Researcher: The target is a YceI family protein from Flammeovirga, possibly just one domain: MFHYSHAQKFITKTGVCEFSASVPAFEPIEAKSEKMLGVLNSENGEVAALVEITTFNFPISLMQEHFNENYMDSHKFPKATFTGKINDFQLSADSTRSKVNGKLTIHGVEKGIEADIVYLGTQGSVYVRSNFVIRPEDFKIKIPKVITKKIAEEVNVELILNLKPKE

The starting design is a 76-residue minibinder: EEIIRLEDLYGVKNLEEGLEKFRPILEKELGKIGVSFEEYKRLVREEFKELIKNGYPLPMAIYNALRNVMGALVRR

This is the structural model for those sequences.
């Protein structure tokens, strides 16, 4: 029986990264990039992701400019990156819930994180989804404020990767 | 349902005008958490001063002052 060589690496260049923050009475702040790079080693669960900060789109163009120039300083820190490993990775056609542990770098600051992850896949494609919360202060993203300095801002992040064999 | 957007602030000439323009929806949400509109205004004025000091354009300073204070009150 002839077995075809299988890919150990799955990649995407069109991963979706969305972040949001909502406050009652106010239009939710939402931004999305559809150009996140992702790599998964299916043998051991090692995963890496990278998104260019300037690829995030905001519904309001003034918000997008403010984000890049005043909060993120995207000329100096053009990318957010993650490297880590999915716990006990075993690919299955059925959905699998697990944890991913790694290092998240935003705004030039690296922090260890653990996040929930859901994945499933076949020989031809792997789907990965993760949701987690970040605090801009943990990455030295300064928001000028007097009243809110005692209560950390929180931002919800959702990642969706549809990965294909590298070959 | 009525919702406050950043673009809604572009015709607003000062903080007090912004506060009164959106008073109905702000008071509705503040009522759910037991905060008076007068206390909200006091906190917003403090936040607005800091945003102006840090160079925010007027519509953004008003918008963010209103939003930052509401968010902090809800999360405390």
């Amino acid at each position: 029986m002839f077995h075809y060589s299988h890919a150990q690496k799955f990649i995407t260049k069109t991963g979706v990264c969305e972040f949001s923050a909502s406050v009652p009475a106010f239009e939710p702040i939402e931004a999305k990039s559809e150009k996140m790079l992702g790599v998964l080693n299916s043998e051991n669960g090692e995963v890496a992701a990278l998104v260019e900060i300037t690829t995030f789109n905001f519904p309001i163009s003034l918000m997008q400019e403010h984000f890049n120039e005043n909060y993120m300083d995207s000329h100096k820190f053009p990318k957010a990156t993650f490297t880590g490993k999915i716990n006990d990775f075993q690919l299955s056609a059925d959905s699998t819930r697990s944890k991913v542990n790694g290092k998240l770098t935003i705004h030039g600051v690296e922090k260890g994180i653990e996040a929930d992850i859901v994945y499933l896949g076949t020989q031809g494609s792997v789907y990965v989804r993760s949701n987690f919360v970040i605090r801009p202060e943990d990455f030295k993203i300064k928001i000028p404020k007097v009243i809110t300095k005692k209560i950390a801002e929180e931002v919800n992040v959702e990642l969706i990767l549809n990965l294909k064999p590298k070959e | 349902e009525e919702i406050i957007r950043l673009e809604d602030l572009y015709g607003v000439k000062n903080l007090e005008e912004g506060l009164e323009k959106f008073r109905p929806i702000l008071e509705k949400e503040l009522g759910k958490i037991g905060v008076s509109f007068e206390e909200y205004k006091r906190l917003v004025r403090e936040e607005f001063k800091e945003l102006i000091k840090n160079g925010y354009p007027l519509p953004m300073a008003i918008y963010n002052a209103l939003r930052n204070v509401m968010g902090a009150l809800v999360r405390r």

How does it sit?

Modeller: All structures and binding effects here are computed; no binder has been made or tested. The binder's N-terminal loop and third helix flank an exposed target loop, Ser22 to Glu27. Its second helix lies along another target loop, Pro144 to Ile147, and its Tyr56 reaches the target's helical His66 and Tyr71.

Researcher: Is I4R+N54L+Y63M a predicted improvement or a regression?

Modeller: A large regression. In the starting binder, Ile4 makes backbone hydrogen bonds with target Ala25 and Glu27, Asn54 meets target Pro144, and Tyr63 rests against target Phe26. The variant cannot be placed reliably, so the cause is unclear.

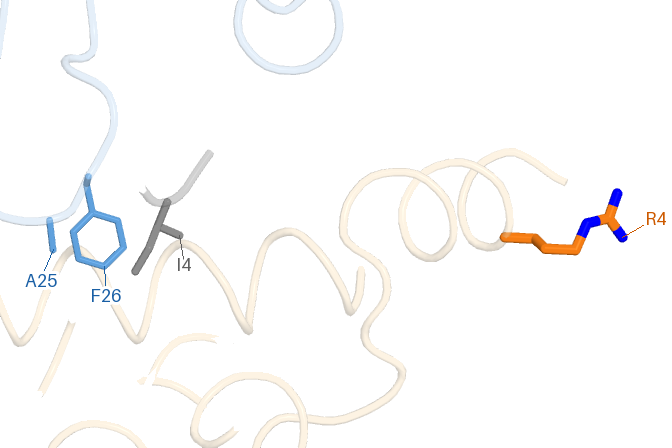
I4R, overlaid on the earlier pose near Ala25 and Phe26, with the old side chain gray, the new one orange and target residues blue. Only one of the repeated predictions is pictured each time, with dashes for its possible hydrogen bonds; only those that persist from model to model count as bonds in the text.

Researcher: Suppose Y40F+E46W is introduced. What happens to binding?

Modeller: It probably weakens. The binder's Tyr40 and Glu46, both in the second helix, only graze target Phe26 and Val146 respectively. The variant's position is uncertain, so contacts offer no explanation.

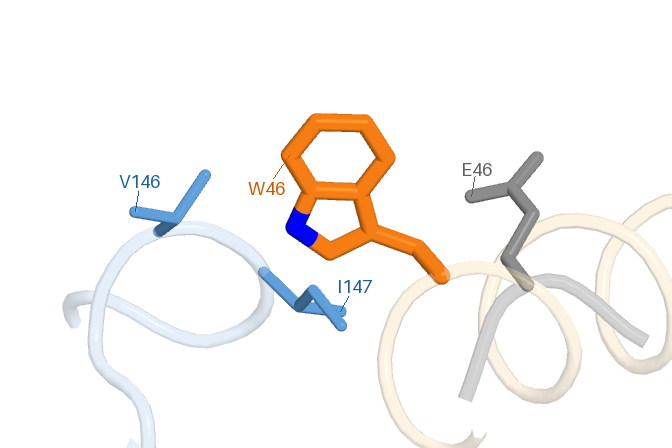
E46W beside target Val146 and Ile147.

Researcher: Would you expect N54H+Y63W to loosen the hold?

Modeller: No, the predicted hold tightens greatly, making this the incumbent, our best design so far. Binder His54 keeps the contact with target Pro144, which binder Leu51 now joins. Binder Trp63 retains target Phe26 and also reaches target Met63. The larger ring plausibly buries more hydrophobic surface, though neither mutation can be credited alone.

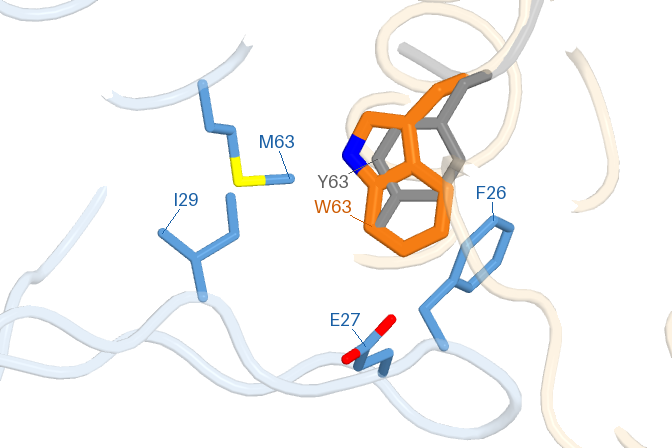
Y63W among target Phe26, Glu27, Ile29 and Met63.

Researcher: Tell me whether Y56P+R67F+G71A affects binding.

Modeller: It seems to: predicted binding weakens sharply. Proline at binder position 56 gives up the tyrosine's contacts with target His66, Tyr71 and Pro144. Binder Phe67 still covers target Val23, Phe26 and Ile29, but cannot replace arginine's hydrogen bond to the target's Ala21 backbone. Binder Ala71 fits closer against target Val23, apparently without compensating.

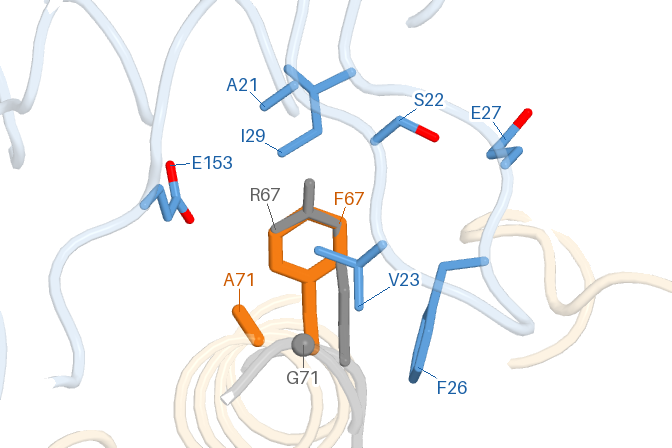
R67F and G71A near target Ala21, Val23, Phe26 and Ile29.

Researcher: What is the impact of E29Y+Y56A+R67F?

Modeller: Predicted binding strength decreases. Tyr29, in the binder's first helix, touches target Pro24 and Ala25 just as glutamate does. Binder Ala56 has no lasting target contact, and Phe67 again lacks the bond to target Ala21. Either loss could account for the drop.

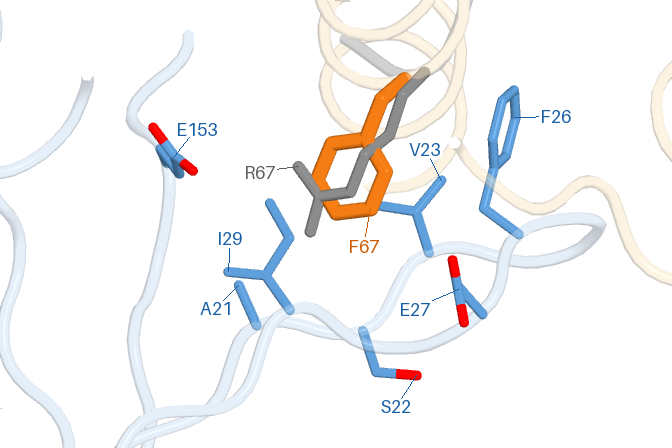
R67F beside target Ala21, Val23, Phe26 and Ile29.

Researcher: How does E50W+R67Y+V74K fare against the incumbent?

Modeller: It is predicted to fare worse. Binder Trp50 adds target Lys142 to its neighbours, but binder His54 loses target Pro144. Binder Tyr67 bonds to the target backbone at Ser22 instead of Ala21, and Lys74 stays against target Pro24. A hydrogen bond next door may be no substitute for the original.

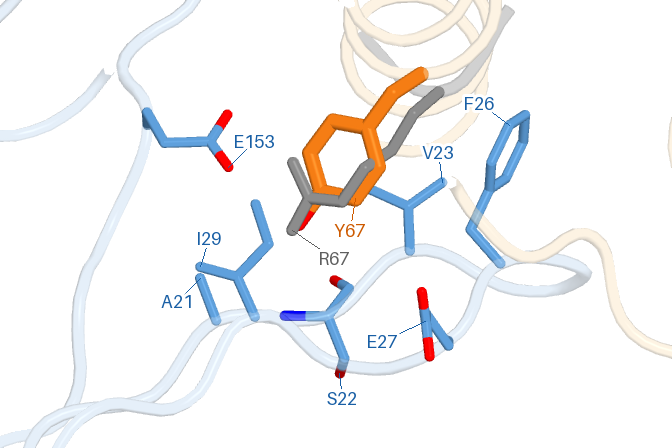
R67Y near target Ala21, Ser22, Val23 and Phe26.

Researcher: Is I3N+V69I a predicted step forward or back?

Modeller: Neither; it performs on par, and the incumbent stays. Binder Asn3 keeps target Ala25 and Glu27 and adds Phe26, while binder Ile69 newly reaches target Ile147. Binder Tyr56 loses its hydrogen bond to target Tyr71. Small gains and losses may cancel.

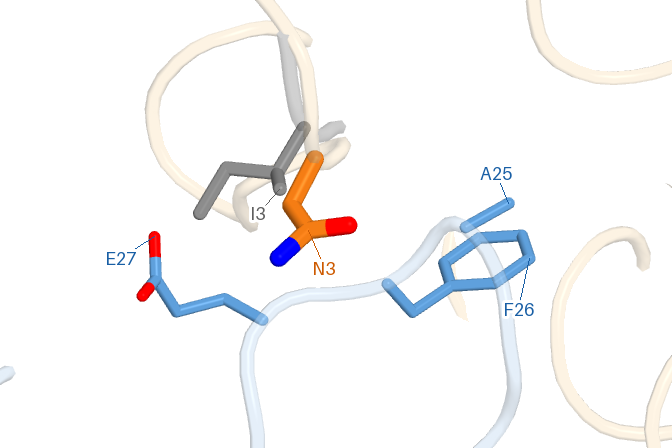
I3N alongside target Ala25, Phe26 and Glu27.

Researcher: Suppose we introduce K53E+W63F+R67F.

Modeller: Binding would probably weaken. Binder position 53 has no stable target contact with either charge. The binder's Phe63 and Phe67 both touch more of the target's Ala21 to Ile29 stretch, yet the Ala21 hydrogen bond is gone. Broader contact does not appear to be enough here.

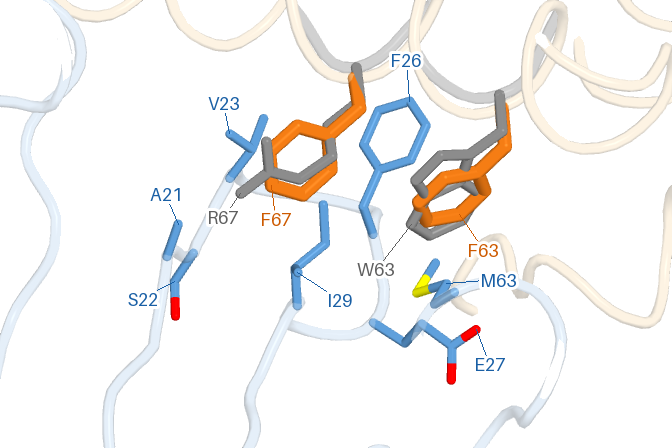
R67F and W63F near target Ala21, Phe26, Ile29 and Met63.

Researcher: Would you expect R67K+R75Y to loosen the hold?

Modeller: Yes, the modelled hold loosens greatly. Binder Lys67 keeps the positive charge but loses both the bond to target Ala21 and the contact with Ile29, suggesting that arginine's reach and guanidinium group matter beyond charge. Binder position 75 also moves from target Ile151 to Pro24 and may share the blame.

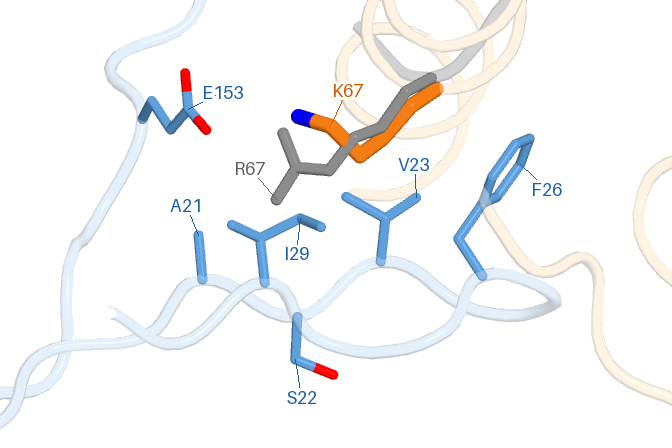
R67K near target Ala21, Val23, Phe26 and Ile29.

Researcher: Does I3K+I62F affect binding?

Modeller: It seems to: predicted binding falls steeply, and no dependable pose emerges. In the incumbent, Ile3 lies against target Ala25 and Glu27, while Ile62 makes no consistent target contact. A bulky ring at 62 might disturb the binder's own fold, but that is conjecture.

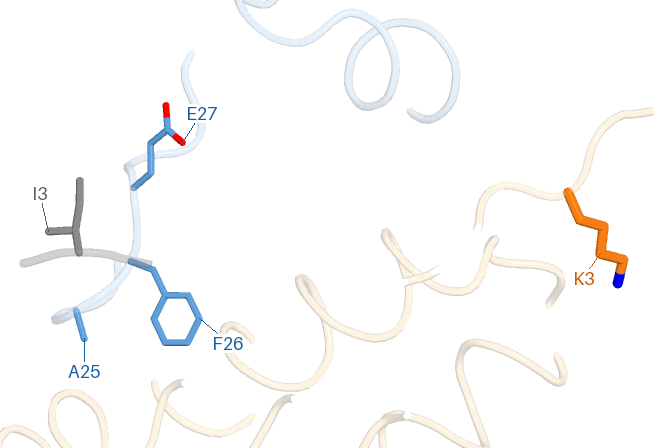
I3K, overlaid on the earlier pose near target Ala25, Phe26 and Glu27.

Researcher: Identify the impact of E7R+P57K+N68H.

Modeller: Predicted binding strength increases, and this becomes the incumbent. Binder Arg7 brushes target Glu27, replacing a like charge with an opposite one, which may help. Binder Lys57 gives up proline's faint contacts with target Leu62 and His66, and His68, like asparagine, only skims target Ile143 and Glu153. Binder Leu6 gains a backbone bond to target Glu27, but so do several weaker variants. The contacts do not fully explain the gain.

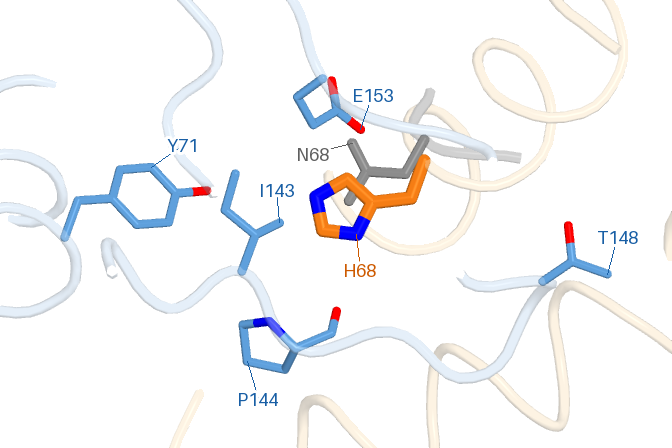
N68H near target Ile143, Pro144 and Glu153.

Researcher: How does R5Q+Y56K+N64S fare?

Modeller: Worse, by prediction. Binder Gln5 stays against target Glu27, though without arginine's charge. Binder Lys56 trades its contacts with target His66 and Pro144 for a bond to the Asn70 backbone, and Ser64 loses asparagine's bond to target Tyr71. The binder's second helix also sheds contacts with target Pro144 and Lys145, suggesting that this whole side loosens.

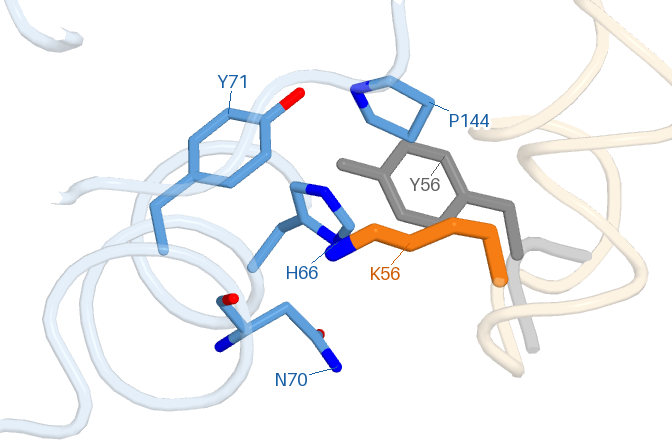
Y56K among target His66, Asn70, Tyr71 and Pro144.

Researcher: Is Y56M+R67N a predicted improvement or a regression?

Modeller: A regression. Binder Met56 still touches target His66, but loses the hydrogen bond to it and the contact with Pro144. The shorter Asn67 keeps target Val23 and Phe26 but misses Ala21 and Ile29. Both positions seem to need reach combined with a polar tip.

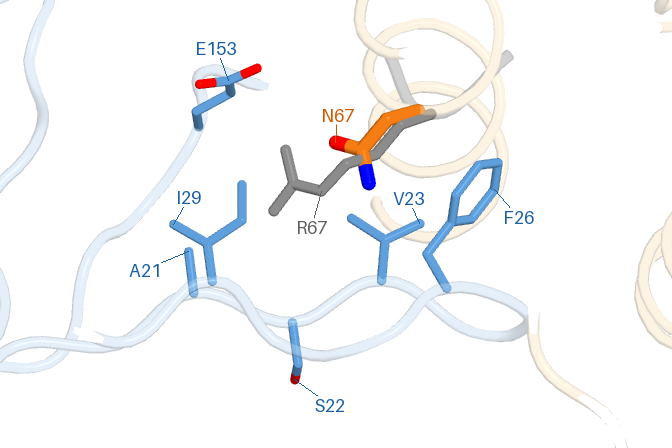
R67N near target Ala21, Val23, Phe26 and Ile29.

Researcher: What happens to binding with L51P+M60F?

Modeller: It probably weakens a great deal. In the incumbent, Leu51 meets target Pro144, and Met60 lies against target Leu62 and His66. Proline could disrupt the binder's second helix and a rigid ring could crowd position 60, but no trustworthy pose is available to check.

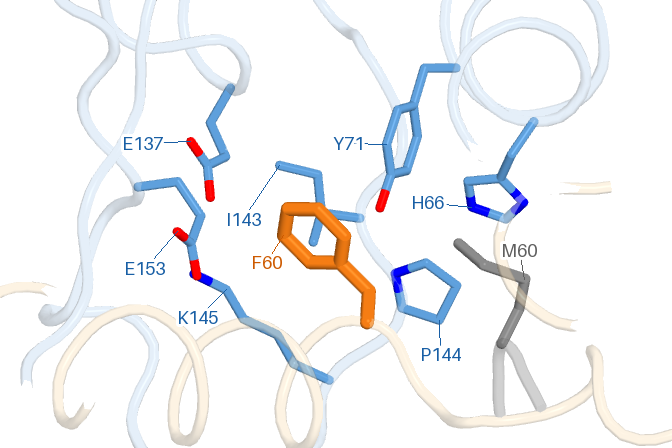
M60F, overlaid on the earlier pose near target His66, Tyr71 and Pro144.

Researcher: Would you expect Y56F+W63Y to loosen the hold?

Modeller: Yes, it is predicted to loosen. Binder Phe56 keeps the ring against target His66 and Pro144 but has no hydroxyl to bond with His66. Binder Tyr63 retains target Phe26 and Met63 but loses Glu27. The missing hydroxyl, the smaller ring or both could be responsible.

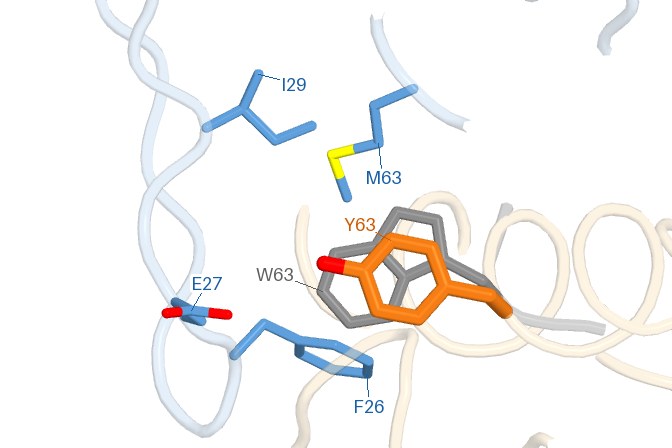
W63Y among target Phe26, Glu27, Ile29 and Met63.

Researcher: Which design comes out best overall?

Modeller: The one carrying E7R+N54H+P57K+Y63W+N68H, predicted to bind far better than the start, with a confidently modelled interface: EEIIRLRDLYGVKNLEEGLEKFRPILEKELGKIGVSFEEYKRLVREEFKELIKHGYKLPMAIWNALRHVMGALVRR

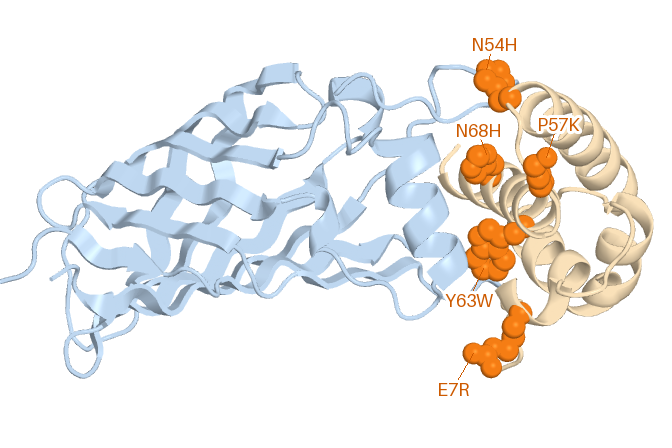
The final complex, with the target pale blue, the binder pale orange and side chains that differ from the start as orange spheres.

Researcher: What does this target want from a binder?

Modeller: The predictions favor enclosing the target's Val23 and Phe26. The binder's Trp63, Leu66 and Met70 supply hydrophobic bulk there, while its Ile4 and Leu6 make backbone bonds to the same loop. Binder Arg67 combines a long stem with a tip that bonds to target Ala21.

On the other side, they favor tyrosine at binder position 56, with its ring and hydroxyl at target His66, and Asn64 bonding to target Tyr71. An intact second helix lays the binder's Glu47, Glu50, Leu51 and His54 along target Pro144 to Val146.

They disfavor proline in that helix, smaller side chains at 63, and trading the hydrogen bonds at 56 and 67 for hydrophobic contact alone. Every variant replacing Tyr56 or Arg67 is predicted to be weaker, although each carries other mutations too, so these position-by-position preferences remain inferences.